# Fitting a minibinder to a YbaB/EbfC family protein

One aspartate, in a loop between a glycine and a methionine, stands out at this site, which is otherwise made of helices rich in methionine, leucine and lysine. The target is a YbaB/EbfC family nucleoid-associated protein from the PVC group of bacteria, and the binder is a helical minibinder of 91 residues. All structures and outcomes here come from a computational model, so they are plausible predictions that no experiment has checked.

Target sequence: MANMVEMMKQMKQLKKMQKELKRKVVTAASPDGAVTVEARGDMSIKSVEIAPEALTSMDAKRLSDMVTRTVNSAMDSAKKAAAGDMSKLAGSAGLGSMFGGQ

Starting binder: SDTFEEVVEYFLNSGSTLLKAMGAAALEMKDKKKALEILLDLKDLLEENGVDPSKFKNFEDIPAELDPKKQEEFIRKIMKFFMFAKEDANN

Backbone model:
């Protein structure tokens, strides 16, 4: 049926967008490189890496504050990347022409 | 009455990558009032049908919880958001 076929096509396009978002990774690092955070386009954290020397040069409070700031920076970058990817994917997928077919 | 921040958090707390990304994208849009309108409409659809999006890792599994008419509405509201996102980026 026409509505079912169109819905399945839209679902396929949305699944493609979701896959591209899951593949997006952004990185933030503290100024000294002691903490590096990778975040995904879906706002999940992929990894947190702490340089071994940070464990001996900082107390727990200072290191925790640095991790917090670096995570927040990575999340901000991930939000911006997701916004950019959504508008690009909508444009490249031709969604406007699909709905304007009269 | 839901604020922009509450609705964004609703989507950021979903289990699915696509719905999370919609919440994140709304934070970066120029016309946040329109973004809120579209996202709230989708949130209302899910709540009215007893669907908790935090329990789904994949957005494509949500339609199975909805009757056929609501399945079409769910997909259409997601597509509306992406069309708006494209339009917002061009302004």
């Amino acid at each position: 049926m026409a509505n079912m076929v169109e819905m399945m096509k839209q679902m396929k396009q949305l699944k493609k967008m979701q896959k591209e978002l899951k593949r997006k990774v952004v990185t933030a690092a503290s100024p000294d490189g002691a903490v590096t955070v990778e975040a995904r386009g879906d706002m999940s954290i992929k990894s947190v890496e702490i340089a071994p020397e940070a464990l001996t040069s900082m107390d727990a409070k200072r290191l925790s504050d640095m991790v917090t700031r670096t995570v927040n920076s990575a999340m901000d970058s991930a939000k911006k990347a997701a916004a950019g990817d959504m508008s690009k994917l909508a444009g490249s997928a031709g969604l406007g022409s699909m709905f304007g077919g009269q | 009455s839901d604020t922009f921040e509450e609705v964004v958090e609703y989507f950021l707390n979903s289990g699915s990558t696509l719905l999370k990304a919609m919440g994140a994208a709304a934070l970066e849009m120029k016309d946040k009032k329109k973004a809120l309108e579209i996202l709230l409409d989708l949130k209302d659809l899910l709540e009215e049908n007893g669907v908790d999006p935090s329990k789904f890792k994949n957005f494509e599994d949500i339609p199975a919880e909805l009757d056929p008419k609501k399945q079409e509405e769910f997909i259409r509201k997601i597509m509306k958001f992406f069309m708006f996102a494209k339009e917002d980026a061009n302004n």

At the start, the binder's second helix lies against the target's loop at Asp42 and Met43 and its helix running from Lys79 to Met86. The fourth and fifth binder helices meet the target's stretch from Met7 to Gln18, and the fifth also reaches Ala90 and Leu95. Each candidate is made from the working design, the best so far, and compared with it.

## Asparagine in place of Phe59

Phe59, on the binder's fourth helix, rests on the target's Met11, Leu14, Lys15 and Gln18. With asparagine there, the candidate is less likely to bind, by the model. Asn59 only grazes target Gln18 and Lys22, and the hydrogen bonds from binder Leu18 and Glu60 to Gln18 disappear. A small polar side chain probably cannot cover the surface the ring did.

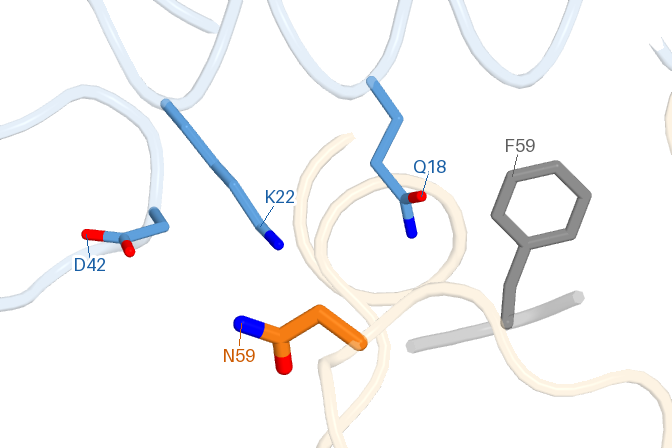
Asparagine (orange) in place of Phe59 (gray), with target Gln18, Lys22 and Asp42 in blue and the old binder laid onto the new pose. Throughout, dashed lines are the polar contacts of just the one model drawn; the description keeps to bonds found in a majority of the models.

## Isoleucine in place of Ala21, proline in place of Glu60

The binder's Ala21, on the second helix, touches target Leu21, while its Glu60 leans on target Lys15 and hydrogen-bonds to Gln18. The pair is predicted to be severely damaging, and the model finds no reliable placement. Isoleucine may crowd a tight spot, or proline may disturb the fourth helix.

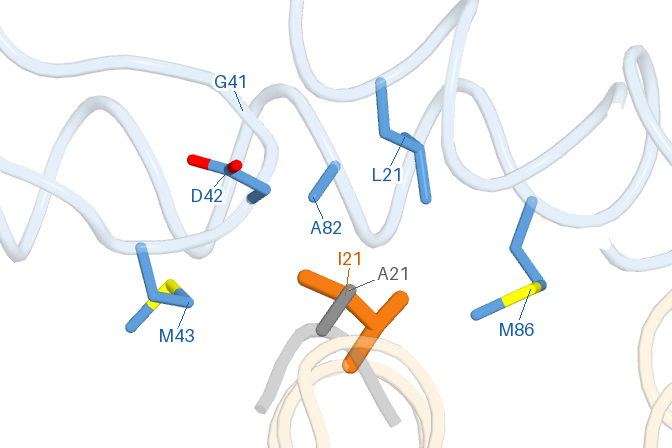
Isoleucine in place of Ala21, with target Leu21, Asp42, Met43 and Met86.

## Lysine in place of Glu60

Here binder Glu60, the partner of target Lys15 and Gln18, changes alone. The candidate is inferior by the score. Lys60 still touches Lys15 but makes no hydrogen bond to Gln18. Both the missing bond and the meeting of two positive charges could contribute.

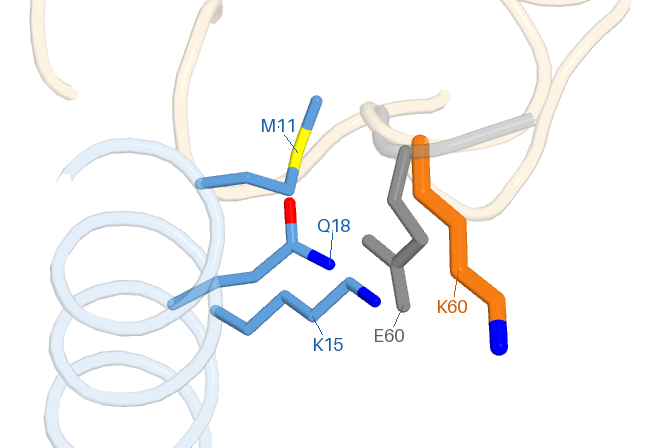
Lysine in place of Glu60, with target Met11, Lys15 and Gln18.

## Threonine in place of Leu12, arginine in place of Ala24

Leu12, on the binder's first helix, just brushes target Met43, and Ala24, on the second, sits against Met43 and Lys79. By the model, this candidate is far less likely to bind, and its position on the target is uncertain. Arginine brings bulk and positive charge beside Lys79, though losing the leucine could also weaken the binder's fold.

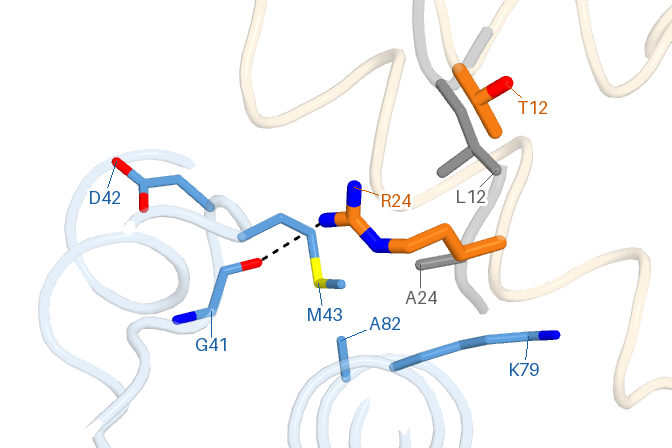
Arginine in place of Ala24 and threonine in place of Leu12, with target Asp42, Met43 and Lys79.

## Lysine in place of Pro63

The binder's Pro63, on the fourth helix, contacts target Met11. Lysine is predicted to be tolerated, and the working design stays as it is. Lys63 keeps that contact, presumably through its carbon chain, although binder Leu18 loses its backbone hydrogen bond to target Gln18.

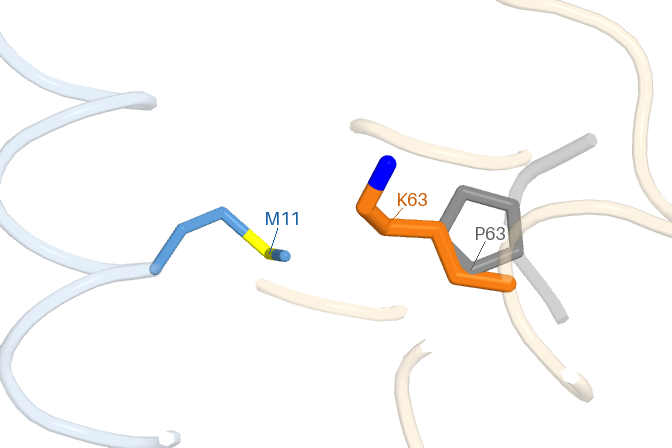
Lysine in place of Pro63, with target Met11.

## Asparagine in place of Ala25, aspartate in place of Phe59

Binder Ala25 fits against the target's Ala83 and Met86, and Phe59 covers the patch around target Leu14. The result is greatly inferior by the score, with no dependable model of the complex. Both substitutions put polar groups against largely nonpolar surfaces, and their effects cannot be separated.

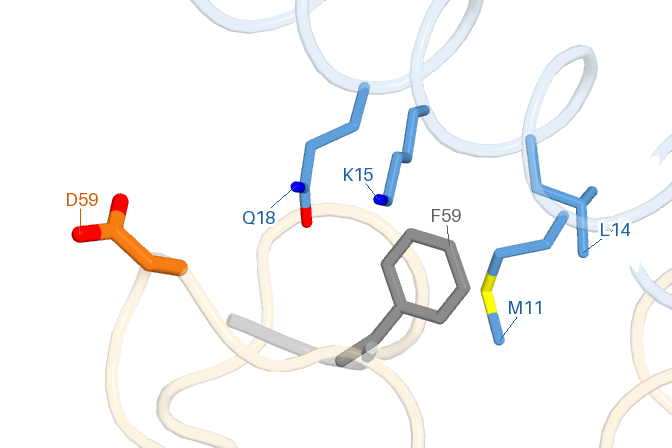
Aspartate in place of Phe59, laid onto the earlier design's pose, with target Met11, Leu14, Lys15 and Gln18.

## Lysine in place of Glu72, aspartate in place of Phe82

On the binder's fifth helix, Glu72 skims target Asn3 and Met7, while Phe82 nestles among Leu14, Met17, Met86 and Leu95. The model rates this candidate less likely to bind. Lys72 remains peripheral, but Asp82 touches only target Met86 and Ala90. Swapping a ring for a charge in this hydrophobic cluster is the likelier cause, though it is not tested alone.

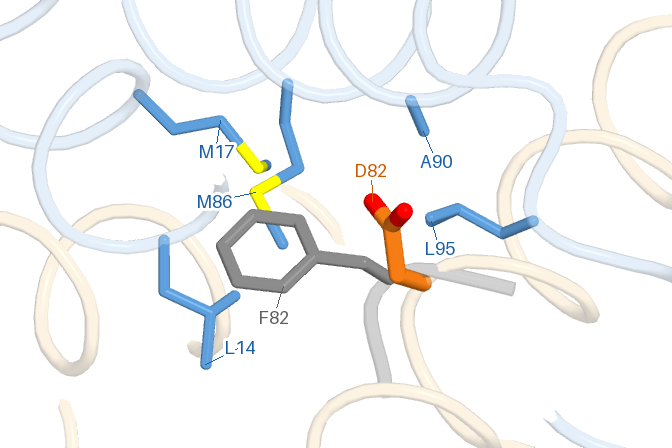
Aspartate in place of Phe82, with target Leu14, Met17, Met86, Ala90 and Leu95.

## Valine in place of Ile78

Ile78, also on the binder's fifth helix, touches target Leu14. Valine leaves the score essentially level and is not carried forward. It still reaches Leu14, while hydrogen bonds around target Gln18 rearrange, so the extra carbon appears dispensable.

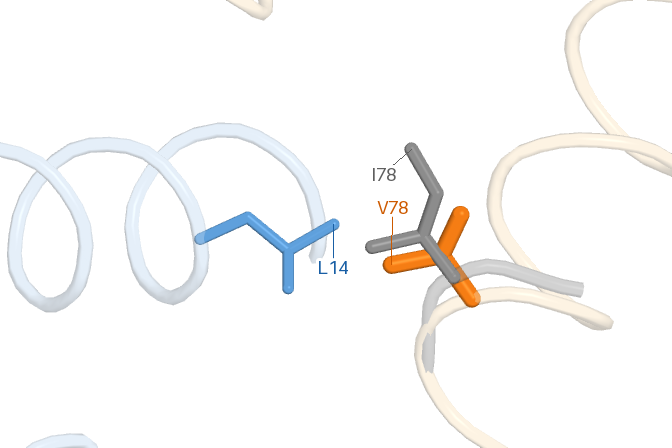
Valine in place of Ile78, with target Leu14.

## Threonine in place of Ala21, aspartate in place of Ala24

These two binder alanines face the target's Leu21, Met43 and Lys79. Replacing both is predicted to be very damaging, and no convincing docking emerges. The second helix may lie too close to the target here for larger, polar side chains, even an acid near Lys79.

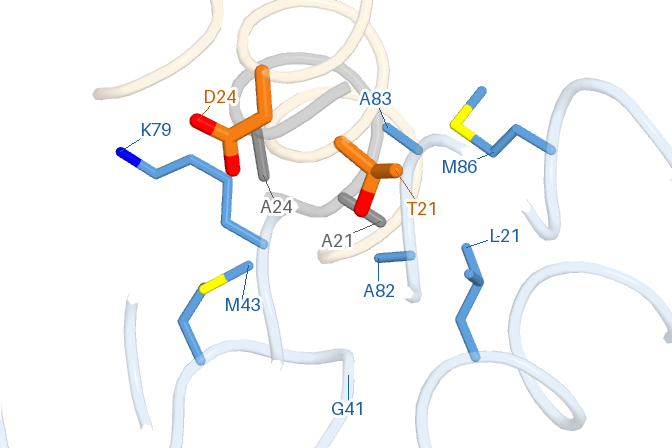
Threonine in place of Ala21 and aspartate in place of Ala24, with target Leu21, Met43 and Lys79.

## Glutamate in place of Ala24, phenylalanine in place of Met83

Binder Ala24 contacts target Met43 and Lys79, and binder Met83, on the fifth helix, contacts Leu95, Gly96 and Phe99. Together the substitutions are inferior by the score. Glu24 touches target Lys79 and Ala83 without forming a salt bridge, and Phe83 retains only Phe99. Binder Ala21, Ala25 and Glu28 each lose a contact, suggesting that the second helix is nudged aside, but either substitution could carry the cost.

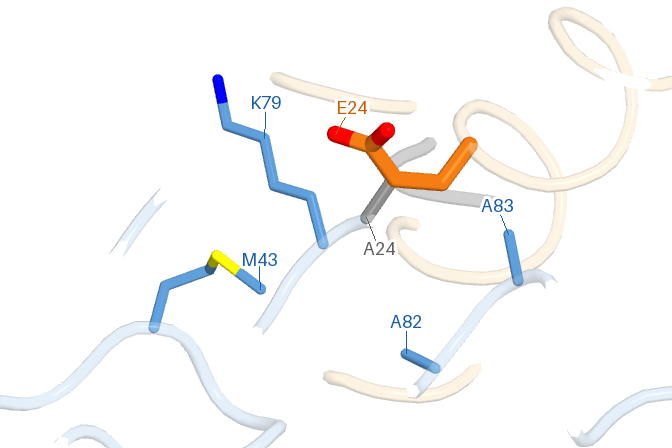
Glutamate in place of Ala24, with target Met43, Lys79, Ala82 and Ala83.

## Leucine in place of Ile75, threonine in place of Ala85

On the binder's fifth helix, Ile75 spans target Met7, Gln10, Met11 and Leu14, while Ala85 scarcely reaches Ser87. The candidate is about as likely to bind as before, by the model, and is not kept. Leu75 holds only the two methionines, and Thr85 stays at the margin. Keeping a hydrophobic side chain at 75 may be enough.

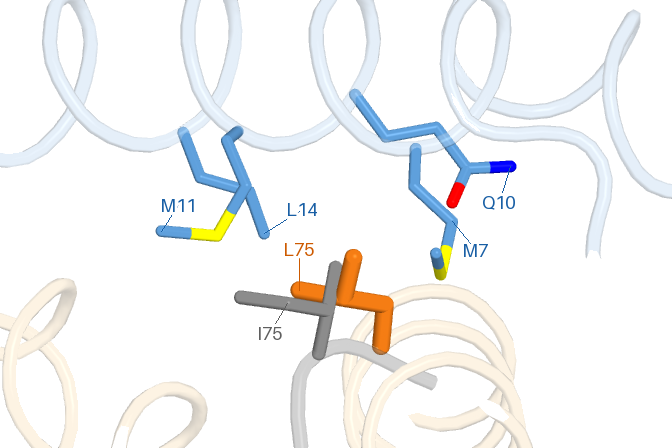
Leucine in place of Ile75, with target Met7, Gln10, Met11 and Leu14.

## Threonine in place of Glu28

Glu28, on the binder's second helix, lies against target Lys80 and Ala83, close to the negative charge of Asp76. Threonine is predicted to be advantageous, and this candidate becomes the working design. Thr28 touches target Lys79 and Lys80, while binder Leu12 and Ala25 gain contacts with target Met43 and Ala82. A short, neutral side chain probably relieves the repulsion and lets the helix settle.

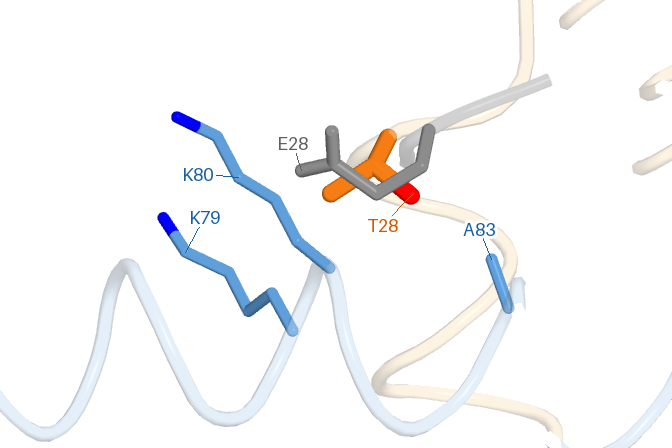
Threonine in place of Glu28, with target Lys79, Lys80 and Ala83.

## Tyrosine in place of Phe59, phenylalanine in place of Met79

Binder Phe59 rests on target Met11, Leu14, Lys15 and Gln18, and binder Met79, on the fifth helix, meets Gln10, Leu14 and Leu95. The candidate is superior by the score, and both substitutions are carried forward. Each new ring keeps its predecessor's partners. Tyr59 adds a hydrogen bond to the backbone of target Met11 and a backbone-mediated one with Gln18, while binder Asn58 bonds to target Lys22. The hydroxyl may anchor the ring, but this pair alone cannot assign credit.

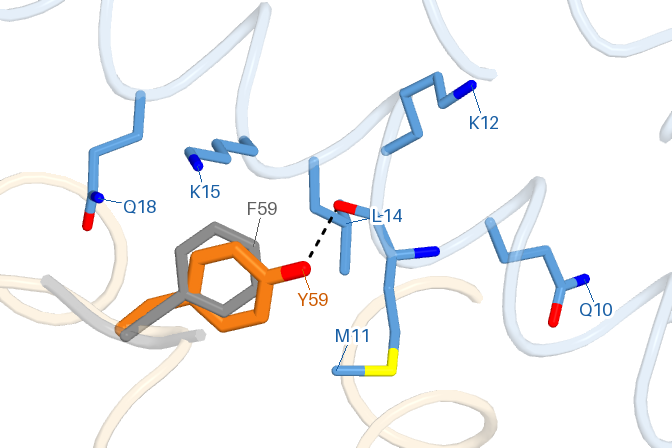
Tyrosine in place of Phe59, with target Met11, Leu14, Lys15 and Gln18.

## Phenylalanine in place of Tyr59

This reversal removes the hydroxyl from binder Tyr59, which bonds to target Met11 and Gln18, and leaves Phe79 in place. Binding becomes less likely, by the model, so tyrosine stays. Phe59 makes neither hydrogen bond and no longer touches target Lys15, and the link from binder Asn58 to target Lys22 goes too. In this setting the hydroxyl itself appears to help.

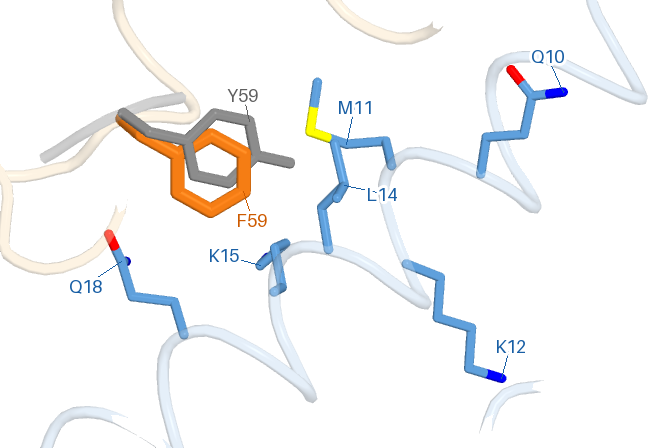
Phenylalanine in place of Tyr59, with target Met11, Leu14, Lys15 and Gln18.

## Arginine in place of Leu18, glutamate in place of Lys86

The binder's Leu18, on the second helix, contacts target Leu14 and Gln18, and its Lys86, on the fifth, lies along Ser87, Ala90 and Gly91. This combination is predicted to be highly damaging, leaving the binder without a trustworthy position. Arginine would bring a charge against Leu14, although the charge reversal at 86 may also matter.

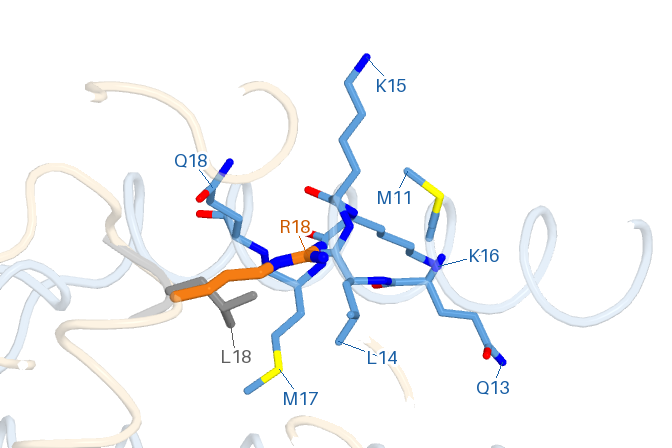
Arginine in place of Leu18, laid onto the earlier design's pose, with target Leu14, Lys15, Met17 and Gln18.

## Glutamate in place of Leu27, valine in place of Lys34

Leu27, on the binder's second helix, leans on target Lys79, while Lys34, on the third, has no lasting contact with the target. The model finds the candidate more likely to bind, and it becomes the working design. Glu27 forms a salt bridge with Lys79, and Val34 stays out of the interface. The charge pair is the natural explanation, though an indirect effect of valine is possible.

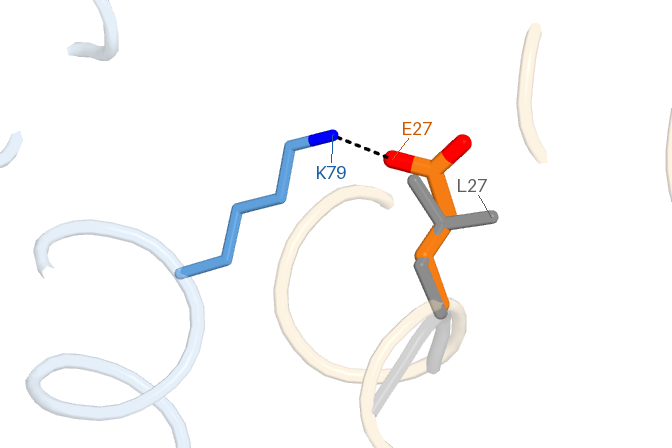
Glutamate in place of Leu27, with target Lys79.

## Phenylalanine in place of Tyr59, glutamine in place of Arg76

Binder Tyr59 still hydrogen-bonds to target Met11 and Gln18, and Arg76, on the binder's fifth helix, makes no steady contact. The pair is predicted to be tolerated, and the working design is unchanged. Phe59 touches only target Met11 and Leu14, and Gln76 remains clear of the target. Binder Ser16 and Thr17 pick up hydrogen bonds to Gln18 as Glu60 loses its own. These may compensate, so the hydroxyl's value seems to depend on context.

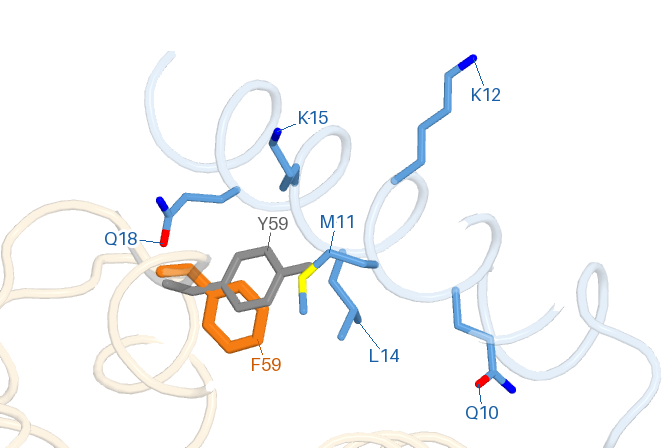
Phenylalanine in place of Tyr59, with target Gln10, Met11, Leu14, Lys15 and Gln18.

## Lysine in place of Leu18, proline in place of Lys86

Binder Leu18 touches target Leu14 and has a backbone hydrogen bond with Gln18, while binder Lys86 contacts Ser87, Ala90 and Gly91. By the score this candidate is markedly inferior, and the model cannot place it with confidence. A charge again faces Leu14, and proline may distort the fifth helix. Since positions 18 and 86 change together both times, neither can be singled out.

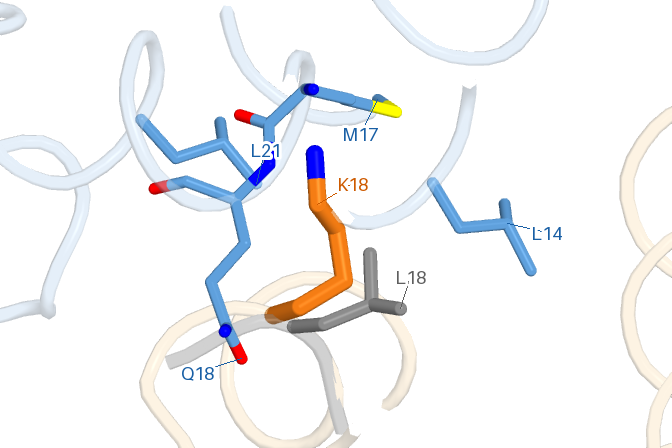
Lysine in place of Leu18, laid onto the earlier design's pose, with target Leu14, Met17, Gln18 and Leu21.

## The final design

The best design has glutamate in place of Leu27, threonine in place of Glu28, valine in place of Lys34, tyrosine in place of Phe59 and phenylalanine in place of Met79. By the model, it is far more likely to bind than the starting design, and its interface is predicted with confidence.

Final binder: SDTFEEVVEYFLNSGSTLLKAMGAAAETMKDKKVALEILLDLKDLLEENGVDPSKFKNYEDIPAELDPKKQEEFIRKIFKFFMFAKEDANN

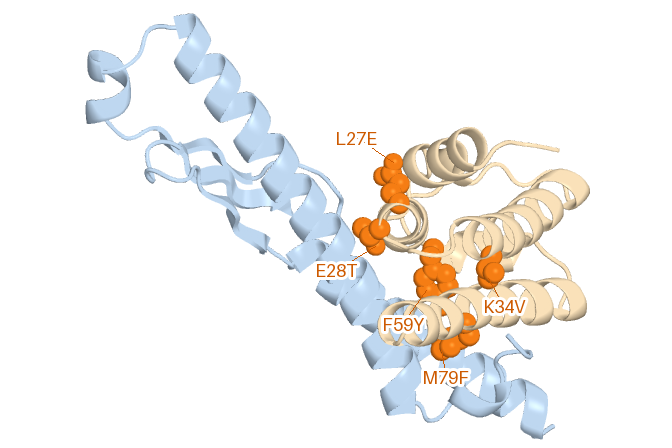
The final complex, with the target pale blue, the binder pale orange and side chains that differ from the start as orange spheres.

## What this target wants

The predictions favor hydrophobic cover for the target's Leu14 and nearby Met11, Met17 and Met86. The binder supplies it with Leu18, aliphatic side chains at 75 and 78, and rings at 59, 79 and 82. Position 59 does best with an aromatic residue, and tyrosine's hydrogen bonds help in at least one setting. Beside it, glutamate at 60 is preferred to lysine for meeting target Lys15 and Gln18.

Along the second helix, the predictions favor keeping alanine at 21, 24 and 25, although these are only ever changed in pairs of substitutions. They also favor an acid at 27 to meet target Lys79 and a short, neutral residue at 28, near target Asp76.

They argue against small polar or charged residues at 59 and, less certainly because those substitutions come with partners, against charges at 18 and 82, larger side chains at the three alanines, and proline at 60 or 86.